The target was an ArsR family transcriptional regulator from Natronorubrum.

Target sequence: MASIHDNLFTALADPERRQILFDLADEPDSVNIDSPPDTIANGGNERFKRYHVHLPMLDDYGFINWYPNANAIESGPQFDEIMPVLEVLVDHRKTFPATSL

Its binding site combined strands, loops and parts of helices, and was rich in acidic side chains. The binder was an antibody Fv, its heavy and light chains each numbered sequentially.

Starting sequences: VH: EVQLQESGPSLVKPSQTLSLTCSVTGDSVRKLSASWIRKFPGNKLEYMGYIFSNGGTDYHPSLKSRISITRDTSKNQYYLQLNSVTTEDTATYYCASRGYAVWGAGTTVTVSS VL: DIVLTQSPATLSVTPGDSVSLSCRASQSIRDYLHWYQQKSHESPRLLIKYASKLLSGIPSRFSGSGSGTDFTLSINSVETEDFGMYFCQQVREYPHTFGGGTKLEIK

Modelled complex:
């Protein structure tokens, strides 16, 4: 339990990982299809980091299931455990400074 | 709530193409993923393939040469096409969504001359 | 493909008995295993996702345990509506393969 919360806050420390998790929280019973090749900006470093850092990290944490061959992601086995925190953040998005979320 | 219902022919001749429809209510196929699964006589389940909400697909390797899974977001439907069927394709066909939490009632297809 | 082996193939019990059904994977699938019940003339019903997470609306007499390669579905005090087929499915990698099933039948 403590390690999953540490993993959650580590995941949320990056804006791209936040966007992935928030998209899944907005549609909790659906698969989020915005995989990195389809959603990455044109920069090669950003694409490499998504593929080699962000998606592997979220998959290792169990927050997503990443399917590289299908270019797809969906919510993972630990997503239900972190969903309450994500819901609070999404529901109160307007109470944060616009640049922090 | 998401609900699924399969439809299509109950009888198909060998060498023809089996075409099935999965009609979805309660949410948009644009936001959902779905899988097609079949149950053979003798109670054996087989994963056939998956269509992600981005439209990407995964197919079971044994079916990859003759299967197609597609969708129509305006009609809110998924489709299964299985080419060159044989009697071994006789089964009850299901669509499932919501990470396999929601299933259609299934449609039985017999392949016979 | 990851092979799932379910045992026993058939389990004959009296209502009120407690039972355990086994599913073994040919390689580690972490906790990426789903359990289903399928009664005659019905579609499969997801009971447990990710080895141990009971779906809403499923009676608490059902529970799942295990990780890696060895998984167990337990039914504490079998009721008459519990008889039918039980399948496991791995969702760690495509294709999402199923086990051969265990038939739970009345003794």
């Amino acid at each position: 339990m403590a390690s999953i919360h540490d993993n959650l806050f580590t995941a949320l420390a990056d804006p791209e990982r936040r966007q992935i998790l928030f998209d899944l929280a907005d549609e909790p019973d659906s698969v989020n299809i915005d995989s990195p090749p389809d959603t990455i900006a044109n920069g090669g470093n950003e694409r490499f980091k998504r593929y080699h850092v962000h998606l592997p990290m979220l998959d290792d944490y169990g927050f997503i299931n990443w399917y590289p061959n299908a270019n797809a992601i969906e919510s993972g086995p630990q997503f239900d455990e972190i969903m309450p925190v994500l819901e609070v953040l999404v529901d109160h998005r307007k109470t944060f400074p616009a640049t922090s979320l | 709530e998401v609900q699924l219902q399969e439809s299509g022919p109950s009888l198909v001749k060998p060498s023809q193409t089996l075409s099935l429809t999965c009609s979805v209510t309660g949410d948009s196929v644009r936001k959902l993923s779905a899988s097609w699964i079949r149950k053979f006589p003798g109670n054996k389940l087989e994963y056939m393939g998956y269509i992600f909400s981005n439209g990407g697909t995964d197919y079971h390797p044994s079916l990859k040469s003759r299967i197609s899974i597609t969708r129509d977001t305006s009609k809110n439907q998924y489709y299964l096409q299985l080419n060159s069927v044989t009697t071994e394709d006789t089964a009850t066909y299901y669509c499932a969504s919501r990470g396999y939490a929601v299933w259609g009632a299934g449609t039985t297809v017999t392949v016979s001359s | 493909d990851i092979v799932l082996t379910q045992s026993p193939a058939t389990l004959s019990v009296t209502p009120g008995d407690s039972v355990s059904l086994s599913c073994r994977a040919s390689q580690s699938i972490r906790d990426y295993l789903h359990w289903y019940q399928q009664k005659s003339h019905e579609s499969p019903r997801l009971l447990i996702k990710y080895a141990s997470k009971l779906l809403s609306g499923i009676p608490s007499r059902f529970s799942g345990s295990g990780s890696g390669t060895d998984f167990t579905l337990s039914i504490n005090s079998v009721e008459t509506e519990d008889f039918g087929m039980y399948f496991c499915q791995q969702v760690r990698e495509y294709p999402h393969t199923f086990g051969g099933g265990t038939k739970l039948e009345i003794k």

All structures and binding outcomes here were computed, and only experiments could confirm them.

At the start, heavy Phe52 lay against target Tyr67, Ala70 and Ala72, while heavy Tyr50 hydrogen-bonded to target Glu74. Light Tyr32 and Tyr50 both hydrogen-bonded to target Asn65 and rested on Pro77. Light Lys49 and Lys53 formed salt bridges with target Asp80 and Glu81, respectively. This design was the first baseline, the best design so far, on which new mutations were made.

After light Y32F+K53W, the binder showed a large predicted loss in affinity relative to the baseline. No reliable pose emerged. Phenylalanine lacked the hydroxyl for bonding to target Asn65, and tryptophan could not replace the charge that had paired with target Glu81. Either loss may have mattered.

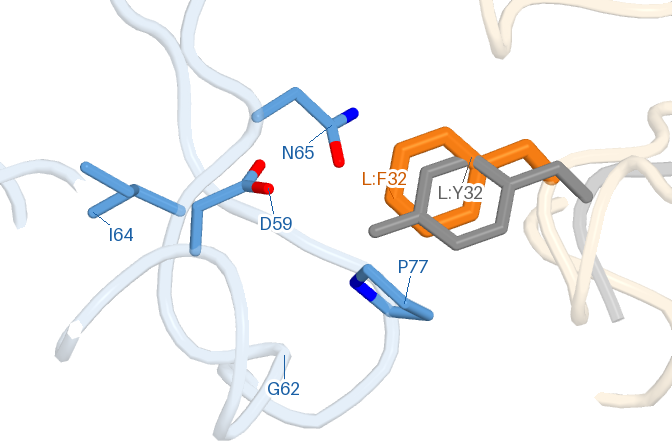
Light Y32F near target Asn65 and Pro77, with the old side chain gray, the new one orange and target residues blue. In every panel, a dashed line is a polar contact in that particular model; some don't hold up in repeat predictions, and the text doesn't count them.

The design bearing heavy R98H and light Y50R+Y94H was predicted to stick far worse than the baseline. Its placement was uncertain. Heavy Arg98 had leaned on target Asp29, light Tyr50 on target Gly76 and Pro77, and light Tyr94 on target Tyr67, so three separate patches were altered at once.

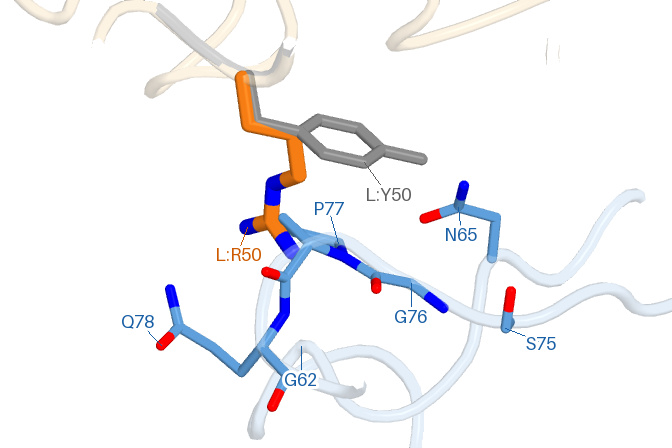
Light Y50R, overlaid on the baseline pose, near target Asn65, Gly76 and Pro77.

Edited by heavy L32T+S53D, the binder was expected to bind much less strongly. The original residues had only grazed the target around Asp29, Val31 and Asn32, and the new design had no dependable pose. The contacts did not explain so large a loss.

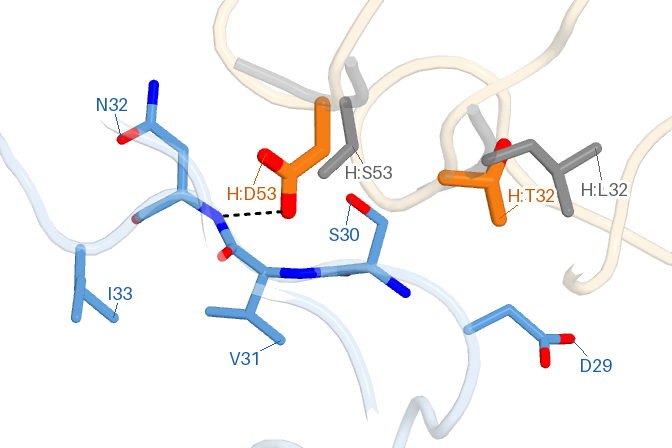
Heavy L32T+S53D beside target Asp29, Ser30 and Asn32.

Following heavy F52D and light K49H, the complex showed severely impaired binding in the prediction. Its geometry was unresolved. Aspartate put a charge where a ring had covered target Tyr67 and two alanines, and histidine, usually neutral, was probably a poorer partner than lysine for target Asp80.

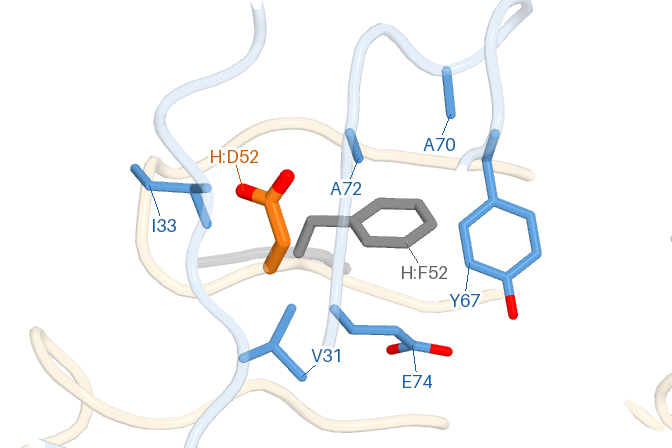
Heavy F52D, overlaid on the baseline pose, near target Tyr67, Ala70 and Ala72.

Heavy F52W with light Y32I made the binder far inferior to the baseline in computed binding. No trustworthy arrangement was found. Isoleucine could not keep the tyrosine's hydrogen bond to target Asn65, while tryptophan enlarged the ring facing target Tyr67. Their effects could not be separated.

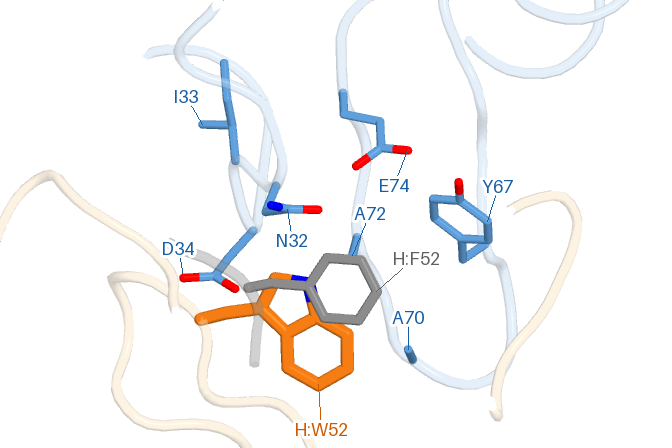
Heavy F52W near target Tyr67, Ala70 and Ala72.

After heavy L32F+F52M and light Y50V, predicted affinity fell far below the baseline. The binder could not be placed with confidence. Heavy Leu32 had been peripheral, but the other mutations removed rings from the target's Tyr67 and Pro77 patches. Flexible methionine and short valine may have been poor substitutes for those flat surfaces.

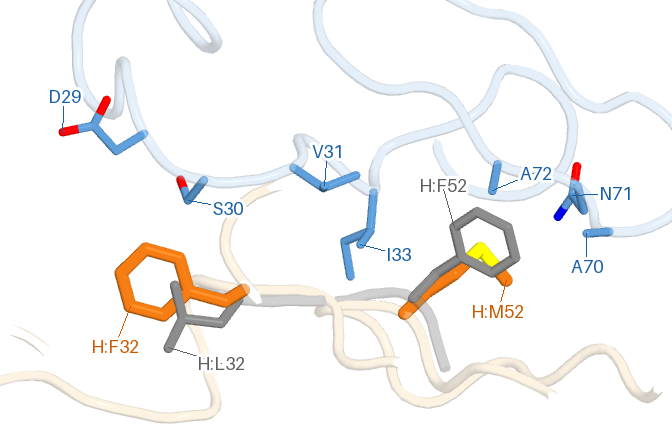
Heavy L32F+F52M, overlaid on the baseline pose, near target Asp29, Ala70 and Ala72.

The design bearing heavy S33H+G99Q was predicted to stick far better than the baseline. Neither small original residue had made steady contact. Now heavy His33 lay against target Ser30 and Glu74, while heavy Gln99 met target Glu74 and hydrogen-bonded to both the backbone and side chain of Ser75. Heavy Ser53 and Asn54 also gained hydrogen bonds to target Asn32, although light Tyr32 lost its packing against target Asn65.

The longer polar side chains apparently filled unused space and found partners there, though neither was tested alone. Both were carried forward in the new baseline.

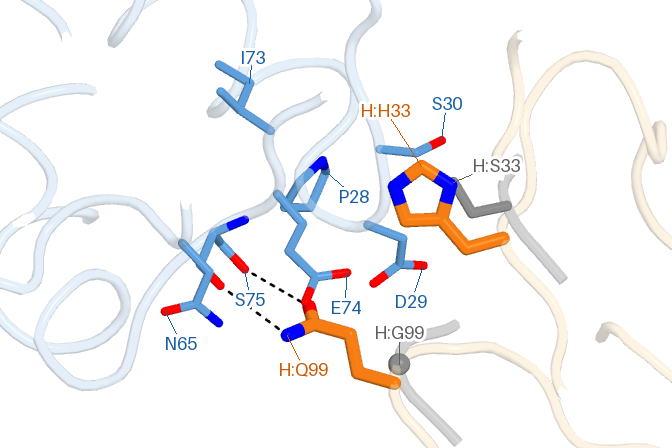
Heavy S33H+G99Q near target Ser30, Glu74 and Ser75.

With heavy K31R+H33Y and light Y50Q, the binder was expected to bind much less strongly. No clear pose was obtained. Heavy Lys31 had paired with target Glu27, and arginine at least kept the charge. Tyrosine may have been too large for the histidine's place beside target Glu74, and glutamine offered target Pro77 no ring.

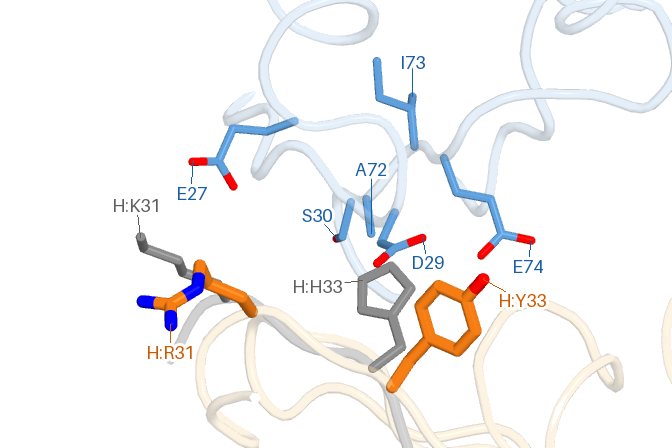
Heavy K31R+H33Y near target Glu27, Ser30 and Glu74.

Following heavy Y50R+R98K and light Y50R, modelled binding was greatly impaired. The new contacts could not be established. Heavy Tyr50 had only brushed target Glu74 in this baseline, but heavy Arg98 had formed a salt bridge with target Asp29, and light Tyr50 had held target Asn65 and Pro77. Extra positive charge evidently did not suffice, even against an acidic surface.

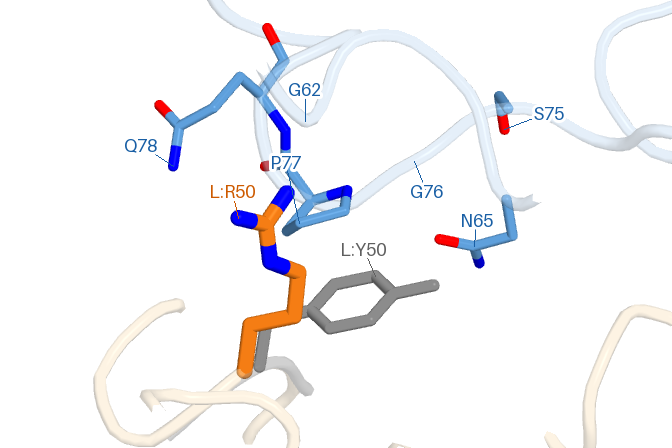
Light Y50R, superimposed on the baseline pose, beside target Asn65 and Pro77.

Heavy S53D with light D31K made the binder inferior to the baseline in predicted binding. Heavy position 53 traded its hydrogen bond to target Asn32 for one to Ser30, and heavy Asn54 lost its backbone bond to target Asn32. Light Lys31 found no steady partner. The loosened hold on target Asn32 may have outweighed the new contact.

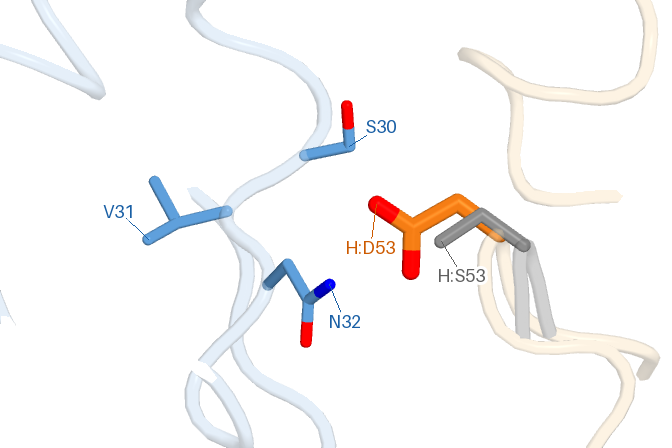
Heavy S53D beside target Ser30, Val31 and Asn32.

After heavy S53H+N54Q and light Y32R, predicted affinity was about level with the baseline. Light Arg32 kept the contacts with target Asn65 and Pro77, adding a salt bridge to Asp59 and a bond to the Ile64 backbone. Light Arg30 also paired with target Asp59 and Asp60. However, heavy His53 switched from target Asn32 to Ser30, heavy Gln54 lost the bonds to target Asn32 and Ala70, and heavy Phe52 slipped off target Tyr67. Gains and losses plausibly cancelled, and the baseline stayed.

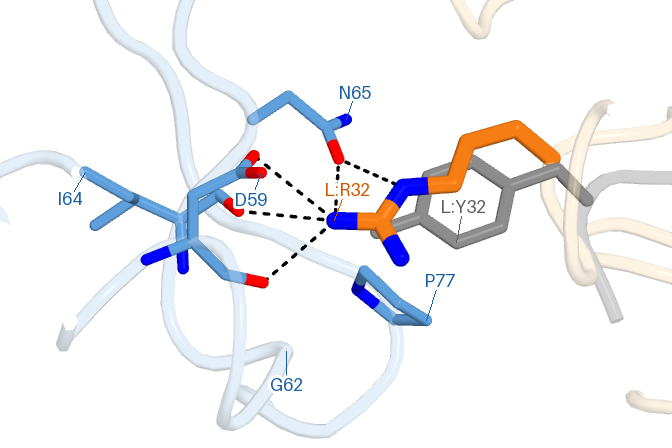
Light Y32R near target Asp59, Ile64, Asn65 and Pro77.

The design bearing light Y32R+R92K+Y94P was predicted to stick better than the baseline. Light Arg32 again reached target Asp59 while holding Asn65 and Pro77. Unlike the phenylalanine and isoleucine tried there, arginine could donate hydrogen bonds and supply charge. Light Lys92 made no lasting contact, and light Pro94 still lay against target Tyr67. Elsewhere, light Arg30 paired with target Asp59 but lost a bond to the Asp60 backbone, light Asp31 settled against target Pro77, and light His96 met target Tyr67.

The salt bridges offered a likely explanation, although no mutation was isolated. All three were carried forward in the new baseline.

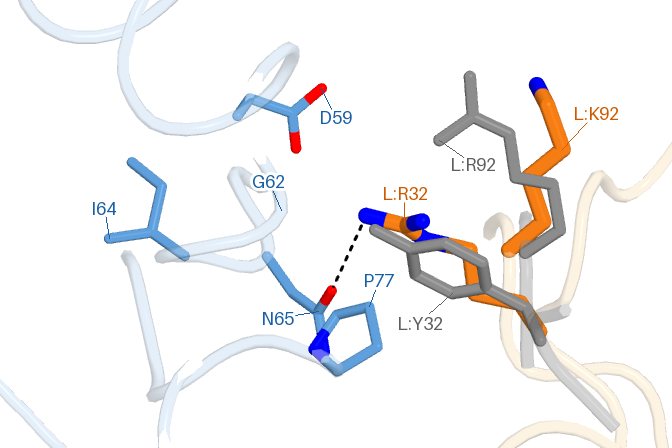
Light Y32R+R92K near target Asp59, Asn65 and Pro77.

Edited by heavy L32N and light K49N+H96F, the binder was expected to bind less strongly. Heavy position 32 remained marginal, and light Phe96 kept the contact with target Tyr67. Short, neutral light Asn49 lost the salt bridge to target Asp80, and the one between light Lys53 and target Glu81 vanished too, which probably accounted for the decline.

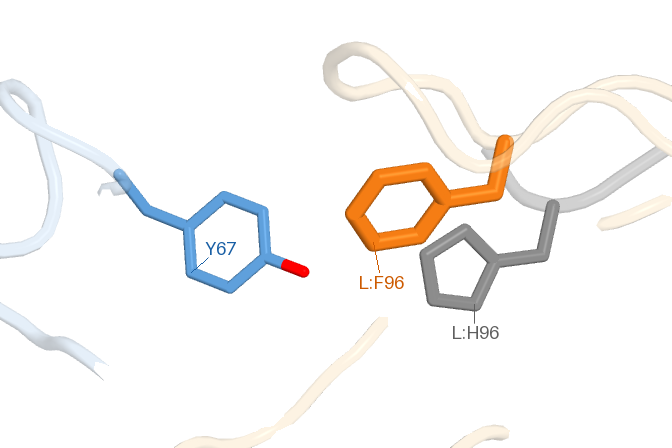
Light H96F beside target Tyr67.

Following heavy K31R+H33K+R98S, the complex showed impaired computed binding. Heavy Lys33 gained a salt bridge to target Glu74, but heavy Arg31 did not keep the one to target Glu27, and heavy Ser98 no longer reached target Asp29. The new ion pair apparently could not repay those losses.

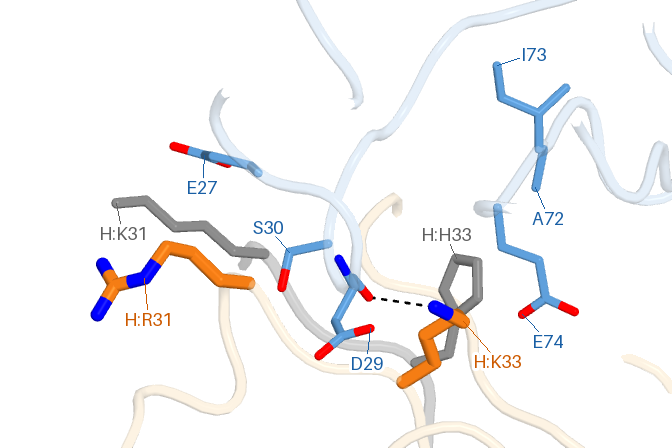
Heavy K31R+H33K near target Glu27, Asp29 and Glu74.

Heavy S53Q+N54Q with light H96V left the binder far inferior to the baseline in predicted binding. No convincing pose remained. Heavy Ser53 had made little contact, but heavy Asn54 had bonded to the backbone of target Ala70 and Asn71, a geometry that the longer glutamine may not have matched. Valine also removed a ring from beside target Tyr67.

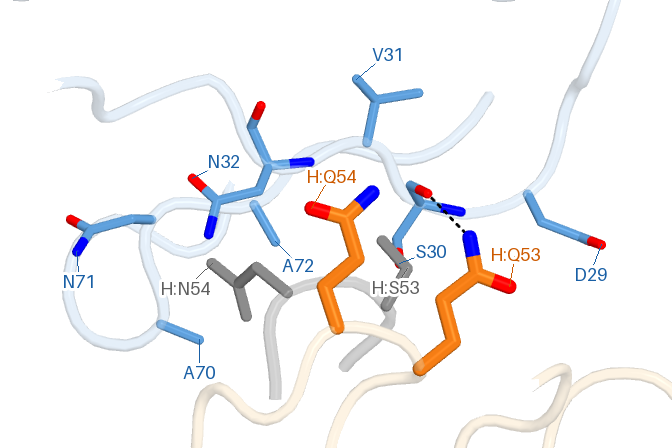
Heavy S53Q+N54Q near target Asn32, Ala70 and Asn71.

After light R30Y+Y50R+H96Y, the binder showed a large predicted drop in affinity. Its position was undetermined. The mutations removed a charge facing target Asp59, replaced the ring on target Pro77 and enlarged the one beside target Tyr67, and any of these could have contributed.

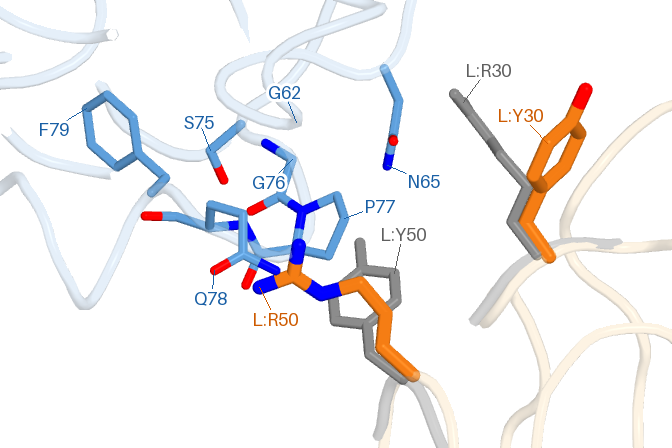
Light R30Y+Y50R, overlaid on the baseline pose, near target Asn65, Pro77 and Gln78.

The design bearing light R30Y+D31N+Y50K was predicted to stick far worse than the baseline. It adopted a different pose, with light Tyr30 on target Pro77 and Gln78, light Asn31 bonded to target Asp80, and light Lys50 paired with target Asp29 and Asp80. These attractive-looking contacts seemingly did not replace the former grip on target Asp59, Asn65 and Gly76.

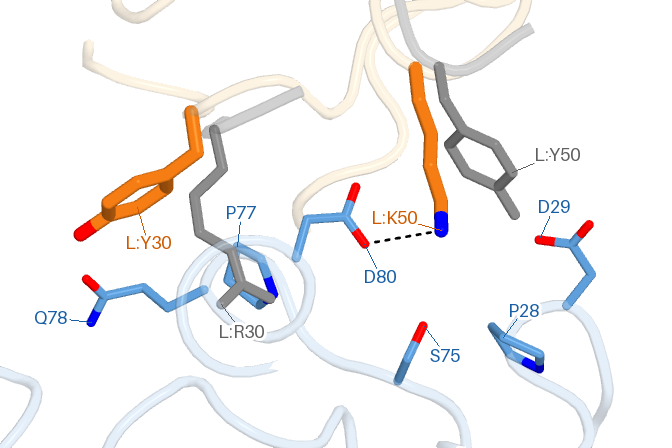
Light R30Y+Y50K near target Asp29, Pro77 and Asp80, with the baseline overlaid on this design's pose.

With heavy K31N+F52W and light Y50F, the binder was expected to bind less strongly. All three positions kept their packing partners, but heavy Asn31 lost the salt bridge to target Glu27, and light Phe50 the hydrogen bond to target Asn65. Light Lys53 also lost its bond to target Pro77, and light His96 its contact with target Tyr67. This suggested that packing alone was insufficient without the accompanying polar bonds.

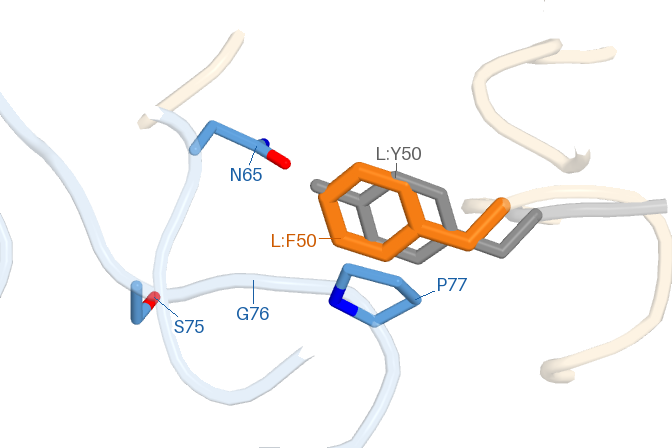
Light Y50F near target Asn65, Gly76 and Pro77.

The best design overall carried heavy S33H+G99Q and light Y32R+R92K+Y94P. It was predicted to bind far better than the start, with moderate confidence in its modelled interface.

Final sequences: VH: EVQLQESGPSLVKPSQTLSLTCSVTGDSVRKLHASWIRKFPGNKLEYMGYIFSNGGTDYHPSLKSRISITRDTSKNQYYLQLNSVTTEDTATYYCASRQYAVWGAGTTVTVSS VL: DIVLTQSPATLSVTPGDSVSLSCRASQSIRDRLHWYQQKSHESPRLLIKYASKLLSGIPSRFSGSGSGTDFTLSINSVETEDFGMYFCQQVKEPPHTFGGGTKLEIK

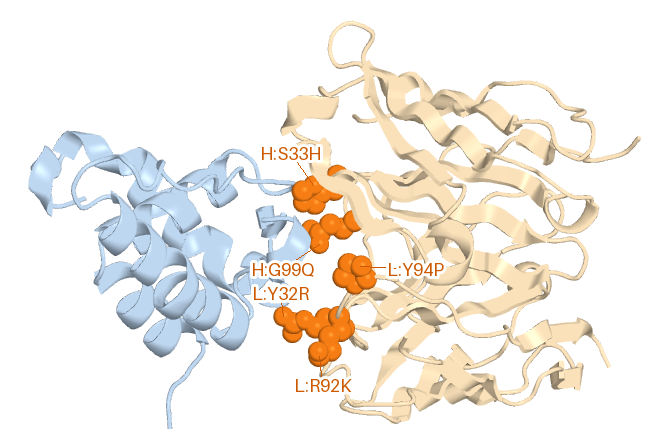
The final complex, with the target pale blue, the binder pale orange and side chains that differ from the start as orange spheres.

The predictions favored positive charges placed where each could reach a particular acid: heavy Lys31 and Arg98 for target Glu27 and Asp29, light Arg30 and Arg32 for target Asp59, and light Lys49 and Lys53 for target Asp80 and Glu81. They favored polar side chains of suitable length, with heavy His33 and Gln99 joining heavy Tyr50 around target Glu74, and the shorter heavy Asn54 meeting the target backbone. They also favored two rings, heavy Phe52 on the target's Tyr67 patch and light Tyr50 on target Gly76 and Pro77, its hydroxyl bonded to Asn65.

The changes to avoid were replacing those rings, giving up established salt bridges, putting aspartate at heavy position 53, and leaving light position 32 unable to hydrogen-bond. Because mutations always came in groups, each of these preferences remained an inference.